A nanobody against a Maricaulis STAS/SEC14 domain-containing protein

Target, possibly one domain of the full protein: MNFSIDFEAENGLCVYRISGKLAPDELLSVFAMARIQPGWSDDYDFLTILDHVSLSDIRADSVTRMMDTMRENDDARPSHKRRAAIVCNDPFSKATLTYWELASRNRLTTEERVFQHETQARAWLAAARTMSNAAN

Starting nanobody: QVQLVESGGGLVQSGDSLRLSCTASGRTYSIFVMGWYRQAPGKRRELVADITNIGLTVYADSVKGRFTISRDNTKDTVYLQMNSLKPEDTAVYYCNAFRFFNSPDYWGKGTQVTVSS

Predicted structure:
Amino acid sequence: MNFSIDFEAENGLCVYRISGKLAPDELLSVFAMARIQPGWSDDYDFLTILDHVSLSDIRADSVTRMMDTMRENDDARPSHKRRAAIVCNDPFSKATLTYWELASRNRLTTEERVFQHETQARAWLAAARTMSNAAN
Amino acid sequence: QVQLVESGGGLVQSGDSLRLSCTASGRTYSIFVMGWYRQAPGKRRELVADITNIGLTVYADSVKGRFTISRDNTKDTVYLQMNSLKPEDTAVYYCNAFRFFNSPDYWGKGTQVTVSS
Repeated sequence: MNFSIDFEAENGLCVYRISGKLAPDELLSVFAMARIQPGWSDDYDFLTILDHVSLSDIRADSVTRMMDTMRENDDARPSHKRRAAIVCNDPFSKATLTYWELASRNRLTTEERVFQHETQARAWLAAARTMSNAAN
Repeated sequence: QVQLVESGGGLVQSGDSLRLSCTASGRTYSIFVMGWYRQAPGKRRELVADITNIGLTVYADSVKGRFTISRDNTKDTVYLQMNSLKPEDTAVYYCNAFRFFNSPDYWGKGTQVTVSS
């Protein structure tokens, strides 16, 4: 697995770029590592870009366990409802990512959505953040 | 819910080495990040090194090349090998851990490292 973590303070985003074969614990470790990077803010939304990935080790029971881990640690409260966009256009990943999106609706406080293209994901994140700021 | 116990601090001479250890106990499952911070008198607490459960590391620039962090997940233990110690490394060293980006930090009580010239 290869990855990068970048912060876009002007957009309020933590951006993950991930490639290769993904394992559940490796993926959760990358997400935990973002907090120790310089420039982290508890108020960032997430953009995860999956490029040339294999999700074959991430099965439905793995998704449930990952979300239970994420939910058990959900003590931080950003100033708005946190959103996470996942970008992947790989057809072999579709079933797993569809299940991820559905499973998150009743397990996580973060709203999870999957997009085929980065521009769609960024538009969704920008629109959601503008509505959240206006409601404050 | 998680307790962190440091050991290995002490008084040493400039140029010496020390190895710090920190063991987590209690509800230790799924601790993704462990690490070390330090606080010198009159200064703010600063990062020394962090390590994830899969071995990804971050070091402060001031210690890079001299210090090495490592982790034994079977013992829930993190180590800091400190080589080529300098008087400016004198501080209380705190073990830190957290499960996930949205979880609270756990802190040890700290161990004193004193480097004399």

The site centers on the target helix from Asp25 to Ile36, with Phe3, Trp40, Phe46 and the stretch from Thr69 to Ala76 alongside. The nanobody's CDR1 and CDR2 lie against the helix, while CDR3 reaches target Arg35 and the loop around Asn73. Residues are numbered sequentially along each chain, not by an antibody scheme.

All structures and outcomes here are computed, not measured, with each swap judged by how a prediction model scores the interface. Each design is built on and compared with the baseline, the best sequence so far.

Design 1. T52Q lengthens a CDR2 threonine that rests against target Met33. Predicted affinity falls sharply, and the model cannot place the nanobody reliably, so the starting sequence remains the baseline. Glutamine may be too long for a position so close to the helix.

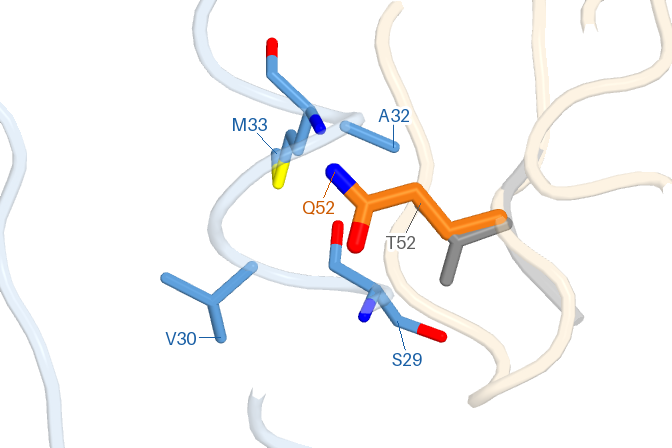
T52Q overlaid on the baseline pose near target Ser29 and Met33, with the old side chain gray, the new one orange and target residues blue. Here and below, any dashes link polar atoms that lie close in one sampled model; the text counts only contacts that most of the models share.

Design 2. F32L replaces a CDR1 ring lying on target Leu28, Ser29, Ala32 and Thr69. N102D charges a CDR3 asparagine that hydrogen-bonds to the backbone of target Met70 and Asn73 and touches Asp74. The pair is far inferior by the score, yields no trustworthy complex and is dropped. Aspartate cannot donate hydrogen bonds as the amide does and may be repelled by this acidic loop, though either swap could be responsible.

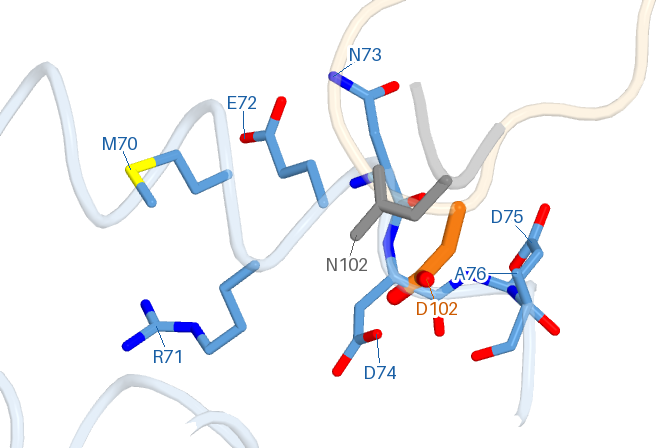
N102D overlaid on the baseline pose beside target Met70 through Ala76.

Design 3. T57P puts proline at a CDR2 position that only grazes target Met33. It is expected to reduce affinity greatly, with no dependable binding mode, and the baseline stands. So faint a contact does not explain this; proline may distort the backbone between nanobody Leu56 and Val58, which both touch the target.

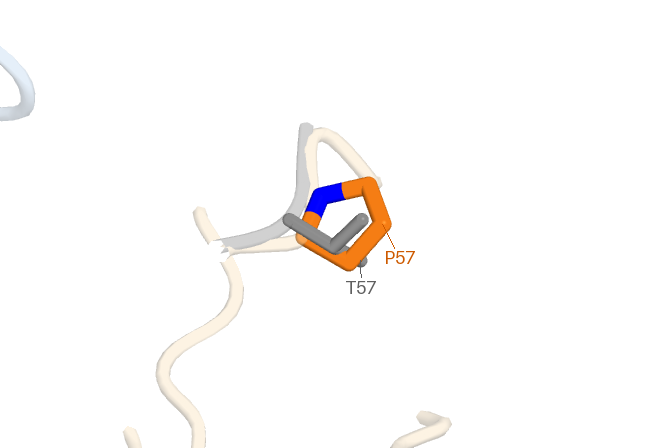
T57P overlaid on the baseline pose, with no target residue near enough to draw.

Design 4. N53S shortens the CDR2 residue hydrogen-bonded to target Ser29, and N102G removes the side chain that bonds to the backbone of target Met70 and Asn73. Predicted affinity falls steeply, the docking becomes uncertain, and neither swap is kept. Lost hydrogen bonds and a floppier CDR3 are plausible causes, but the two changes cannot be separated.

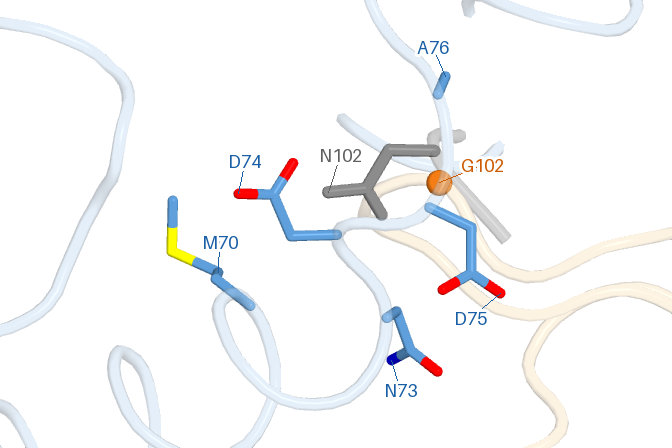
N102G overlaid on the baseline pose near target Met70, Asn73 and Asp75.

Design 5. T52E introduces an acid where the nanobody's threonine meets target Met33. By the score it is much inferior, lacking a credible pose, and is set aside. Since neutral glutamine fares as poorly, the extra length or lost branching seems a likelier cause than charge alone.

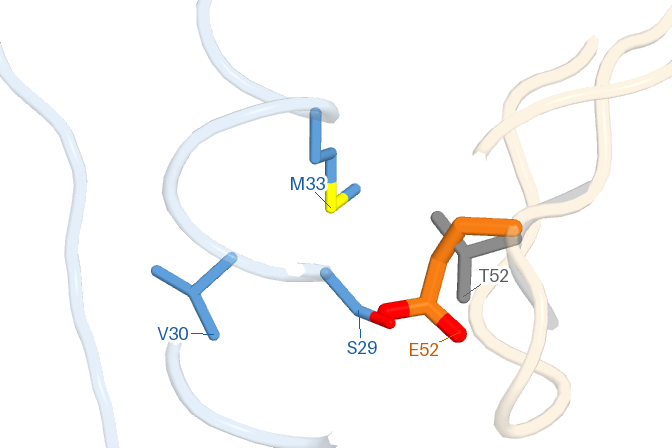
T52E overlaid on the baseline pose beside target Ser29, Val30 and Met33.

Design 6. I54V trims one carbon from a CDR2 side chain lying against target Glu26 and Ser29. A large reduction in affinity is expected, and no convincing complex forms, so isoleucine stays. Valine may fall short of the helix, although that hardly accounts for so large an effect.

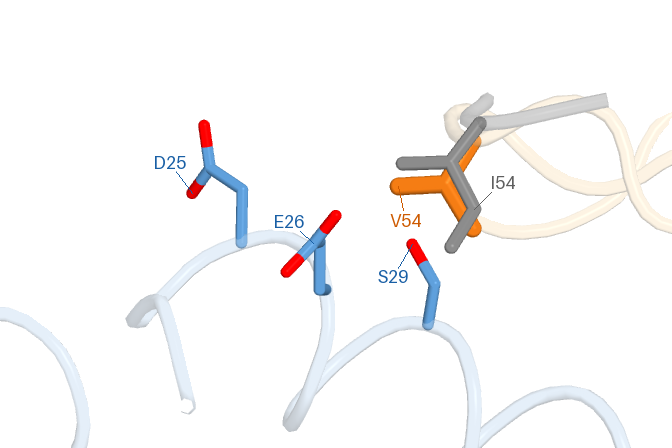
I54V overlaid on the baseline pose near target Asp25, Glu26 and Ser29.

Design 7. S103P alters a CDR3 residue whose backbone hydrogen-bonds to target Arg35 and Asn73. Predicted affinity falls a long way, leaving the nanobody's position unresolved and the baseline unchanged. Proline has no backbone NH and restricts the chain's shape, which probably disrupts these bonds.

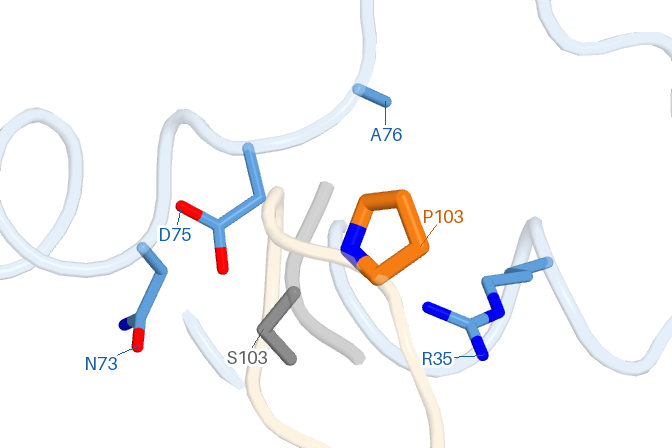
S103P overlaid on the baseline pose near target Arg35 and Asn73.

Design 8. N53D charges the nanobody's partner for target Ser29, while S103N enlarges the serine bonded through its backbone to target Arg35 and Asn73. This design is far inferior by the score, gives no reliable pose and is discarded. Aspartate may be unwelcome near target Glu26, or asparagine may crowd CDR3; neither is tested alone.

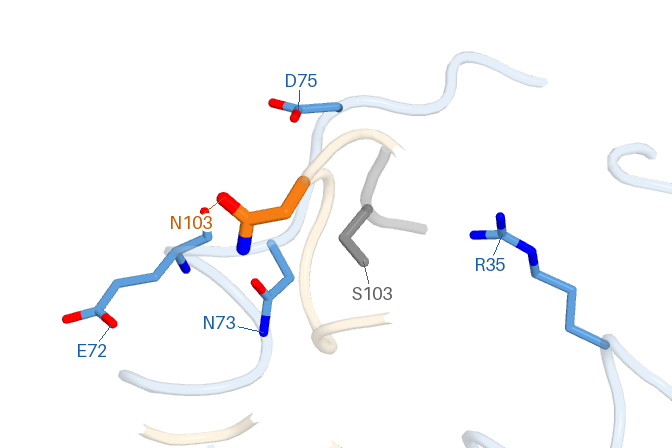
S103N overlaid on the baseline pose near target Arg35, Glu72 and Asn73.

Design 9. D105E extends the CDR3 acid that forms a salt bridge with target Arg35. The swap is expected to reduce affinity severely and leaves the binding mode in doubt, so aspartate is retained. With the charge unchanged, the inference is that the carboxylate's exact position matters.

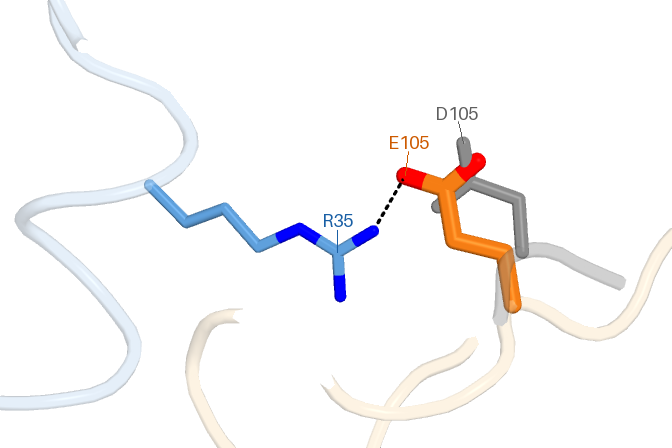
D105E beside target Arg35.

Design 10. F32I puts a branched aliphatic residue in place of the CDR1 ring covering target Leu28, Ser29, Ala32 and Thr69. Predicted affinity rises, and this becomes the baseline. Ile32 touches only target Leu28 and Ala32, while nanobody Ile54 gains target Asp25. Nanobody Thr52 loses target Met33, Asn53 its bond to target Ser29, and Asn102 its backbone bond to target Asp75. The contacts alone do not explain the gain, but a compact side chain may seat better on the helix. Leucine was tried here only with N102D, so it cannot be compared directly.

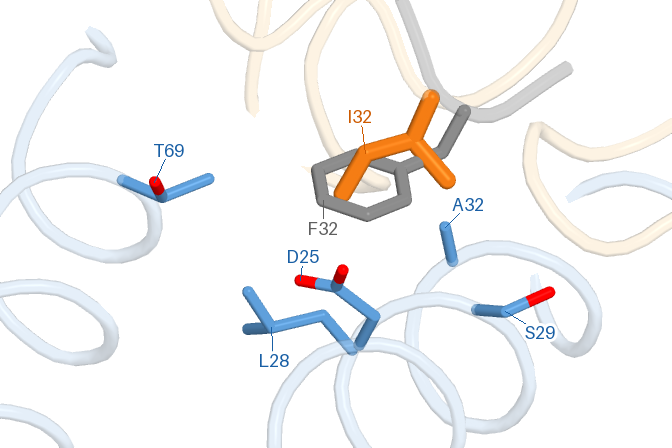
F32I among target Leu28, Ser29, Ala32 and Thr69.

Design 11. N102Q lengthens the CDR3 amide that hydrogen-bonds to the backbone of target Met70. Predicted affinity falls heavily, with no well-defined complex, and the F32I baseline holds. Together with the designs carrying aspartate and glycine, this suggests that the position needs an amide of asparagine's reach.

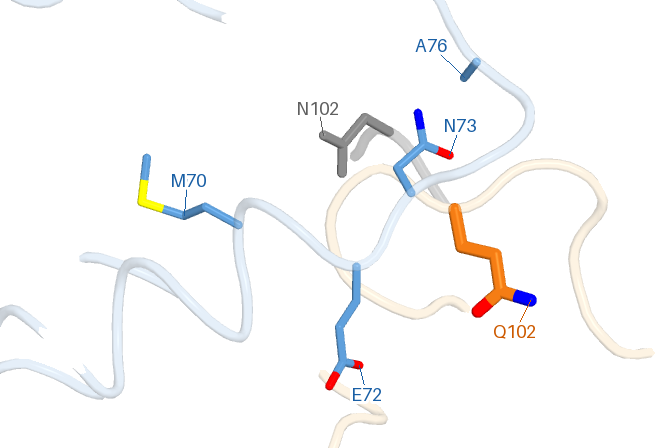
N102Q overlaid on the baseline pose near target Met70, Glu72 and Asn73.

Design 12. I54L and L56I exchange isomers in CDR2, where Ile54 touches target Asp25, Glu26 and Ser29, and Leu56 touches target Phe3 and Met33. The result is markedly inferior by the score, cannot be docked with confidence and is not carried forward. Size and hydrophobicity are preserved, so branching probably matters at one or both positions.

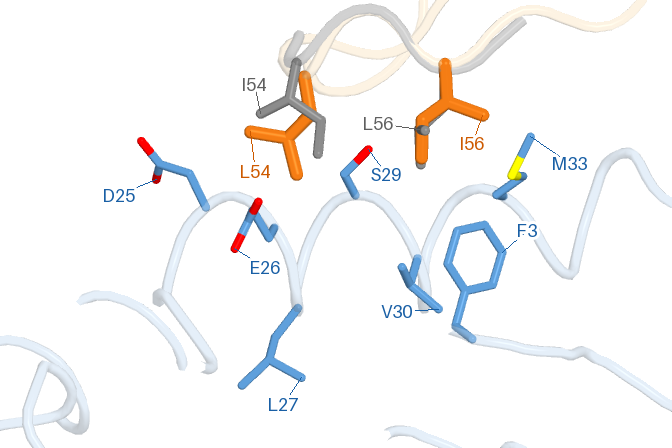
I54L and L56I overlaid on the baseline pose near target Phe3, Glu26, Ser29 and Met33.

Design 13. Y29S removes a CDR1 ring that now only brushes target Glu72. F101I replaces a CDR3 ring set against target Arg35, Trp40 and Phe46. Together they are expected to enhance affinity, and both join the baseline. Ser29 on the nanobody makes no lasting contact, while Ile101 keeps the backbone bond to target Arg35, still meets Trp40 and Phe46, and adds Phe31 and Ala32. Nanobody Arg99 also gains a bond to the backbone of target Thr69, and Asn102 touches target Glu72. Isoleucine may fit the aromatic pocket better, though the credit belongs to the pair.

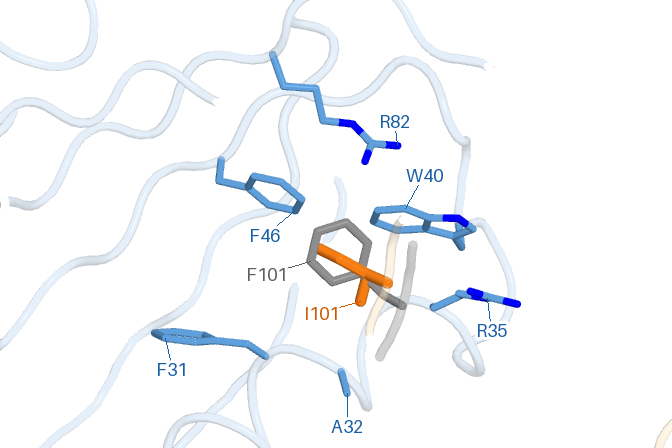
F101I among target Phe31, Ala32, Arg35, Trp40 and Phe46.

Design 14. D50G deletes a CDR2 acid that presses on target Ile36. Predicted affinity rises substantially, making this the new baseline. Glycine scarcely reaches Ile36, but nanobody framework residue Leu47 now contacts it, while Val33 meets target Ala32 and Leu56 reaches target Val30. Burying a carboxylate against a hydrophobic side chain is costly, and removing it probably lets the surfaces close together.

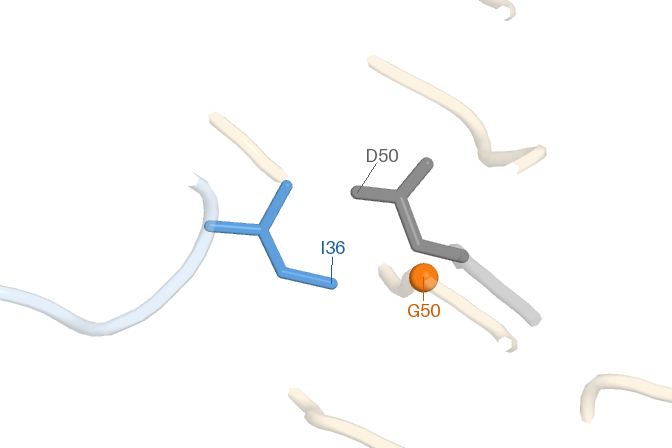
D50G beside target Ile36.

Design 15. R99K changes a CDR3 arginine that touches target Thr69 and hydrogen-bonds to the backbone of Thr69 and Arg71. Predicted affinity is about level, so the baseline keeps arginine. Lysine makes no persistent target contact, which suggests that these bonds contribute little.

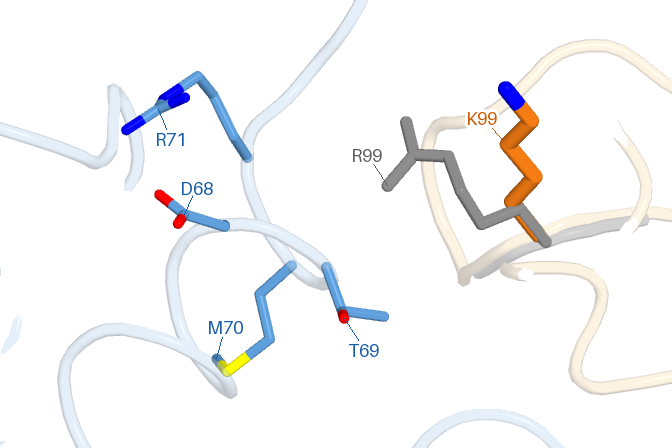
R99K near target Asp68, Thr69, Met70 and Arg71.

The best sequence is design 14, carrying Y29S, F32I, D50G and F101I. It is far superior to the start by the score, and its interface is predicted with confidence.

Final nanobody: QVQLVESGGGLVQSGDSLRLSCTASGRTSSIIVMGWYRQAPGKRRELVAGITNIGLTVYADSVKGRFTISRDNTKDTVYLQMNSLKPEDTAVYYCNAFRFINSPDYWGKGTQVTVSS

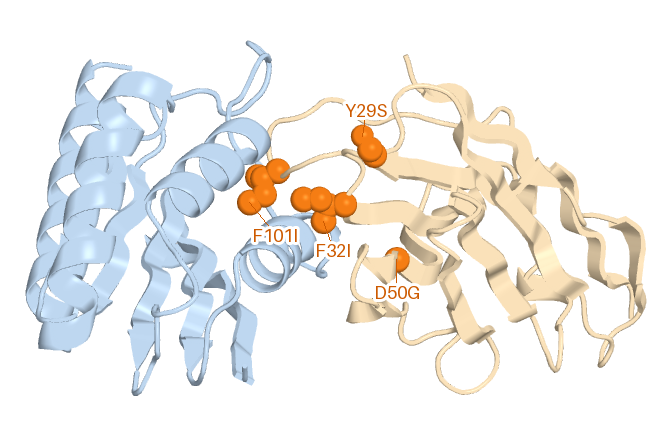
The final complex, with the target pale blue, the nanobody pale orange and side chains that differ from the start as orange spheres.

Against this target, the predictions favor close hydrophobic cover of the helix. Nanobody Ile32 meets target Leu28 and Ala32, while Val33, Leu47, Val58 and Phe98 surround target Ile36, with glycine preferred to an acid at nanobody position 50. Nanobody Phe100 and Ile101 cover target Phe31, with Ile101 also reaching Trp40 and Phe46. In CDR2, the favored shapes are a short Thr52, Ile54 and Leu56.

Target Arg35 is the modelled polar anchor, bonding to the nanobody backbone at 100, 101 and 103 and pairing with Asp105, which also reaches target Arg77. Nanobody Asn102, finally bonded to target Arg82, is best left alone, whereas position 99 accepts arginine or lysine. The predictions disfavor proline at 57 or 103 and longer side chains at 52, 102 or 105, even when the chemistry is conserved.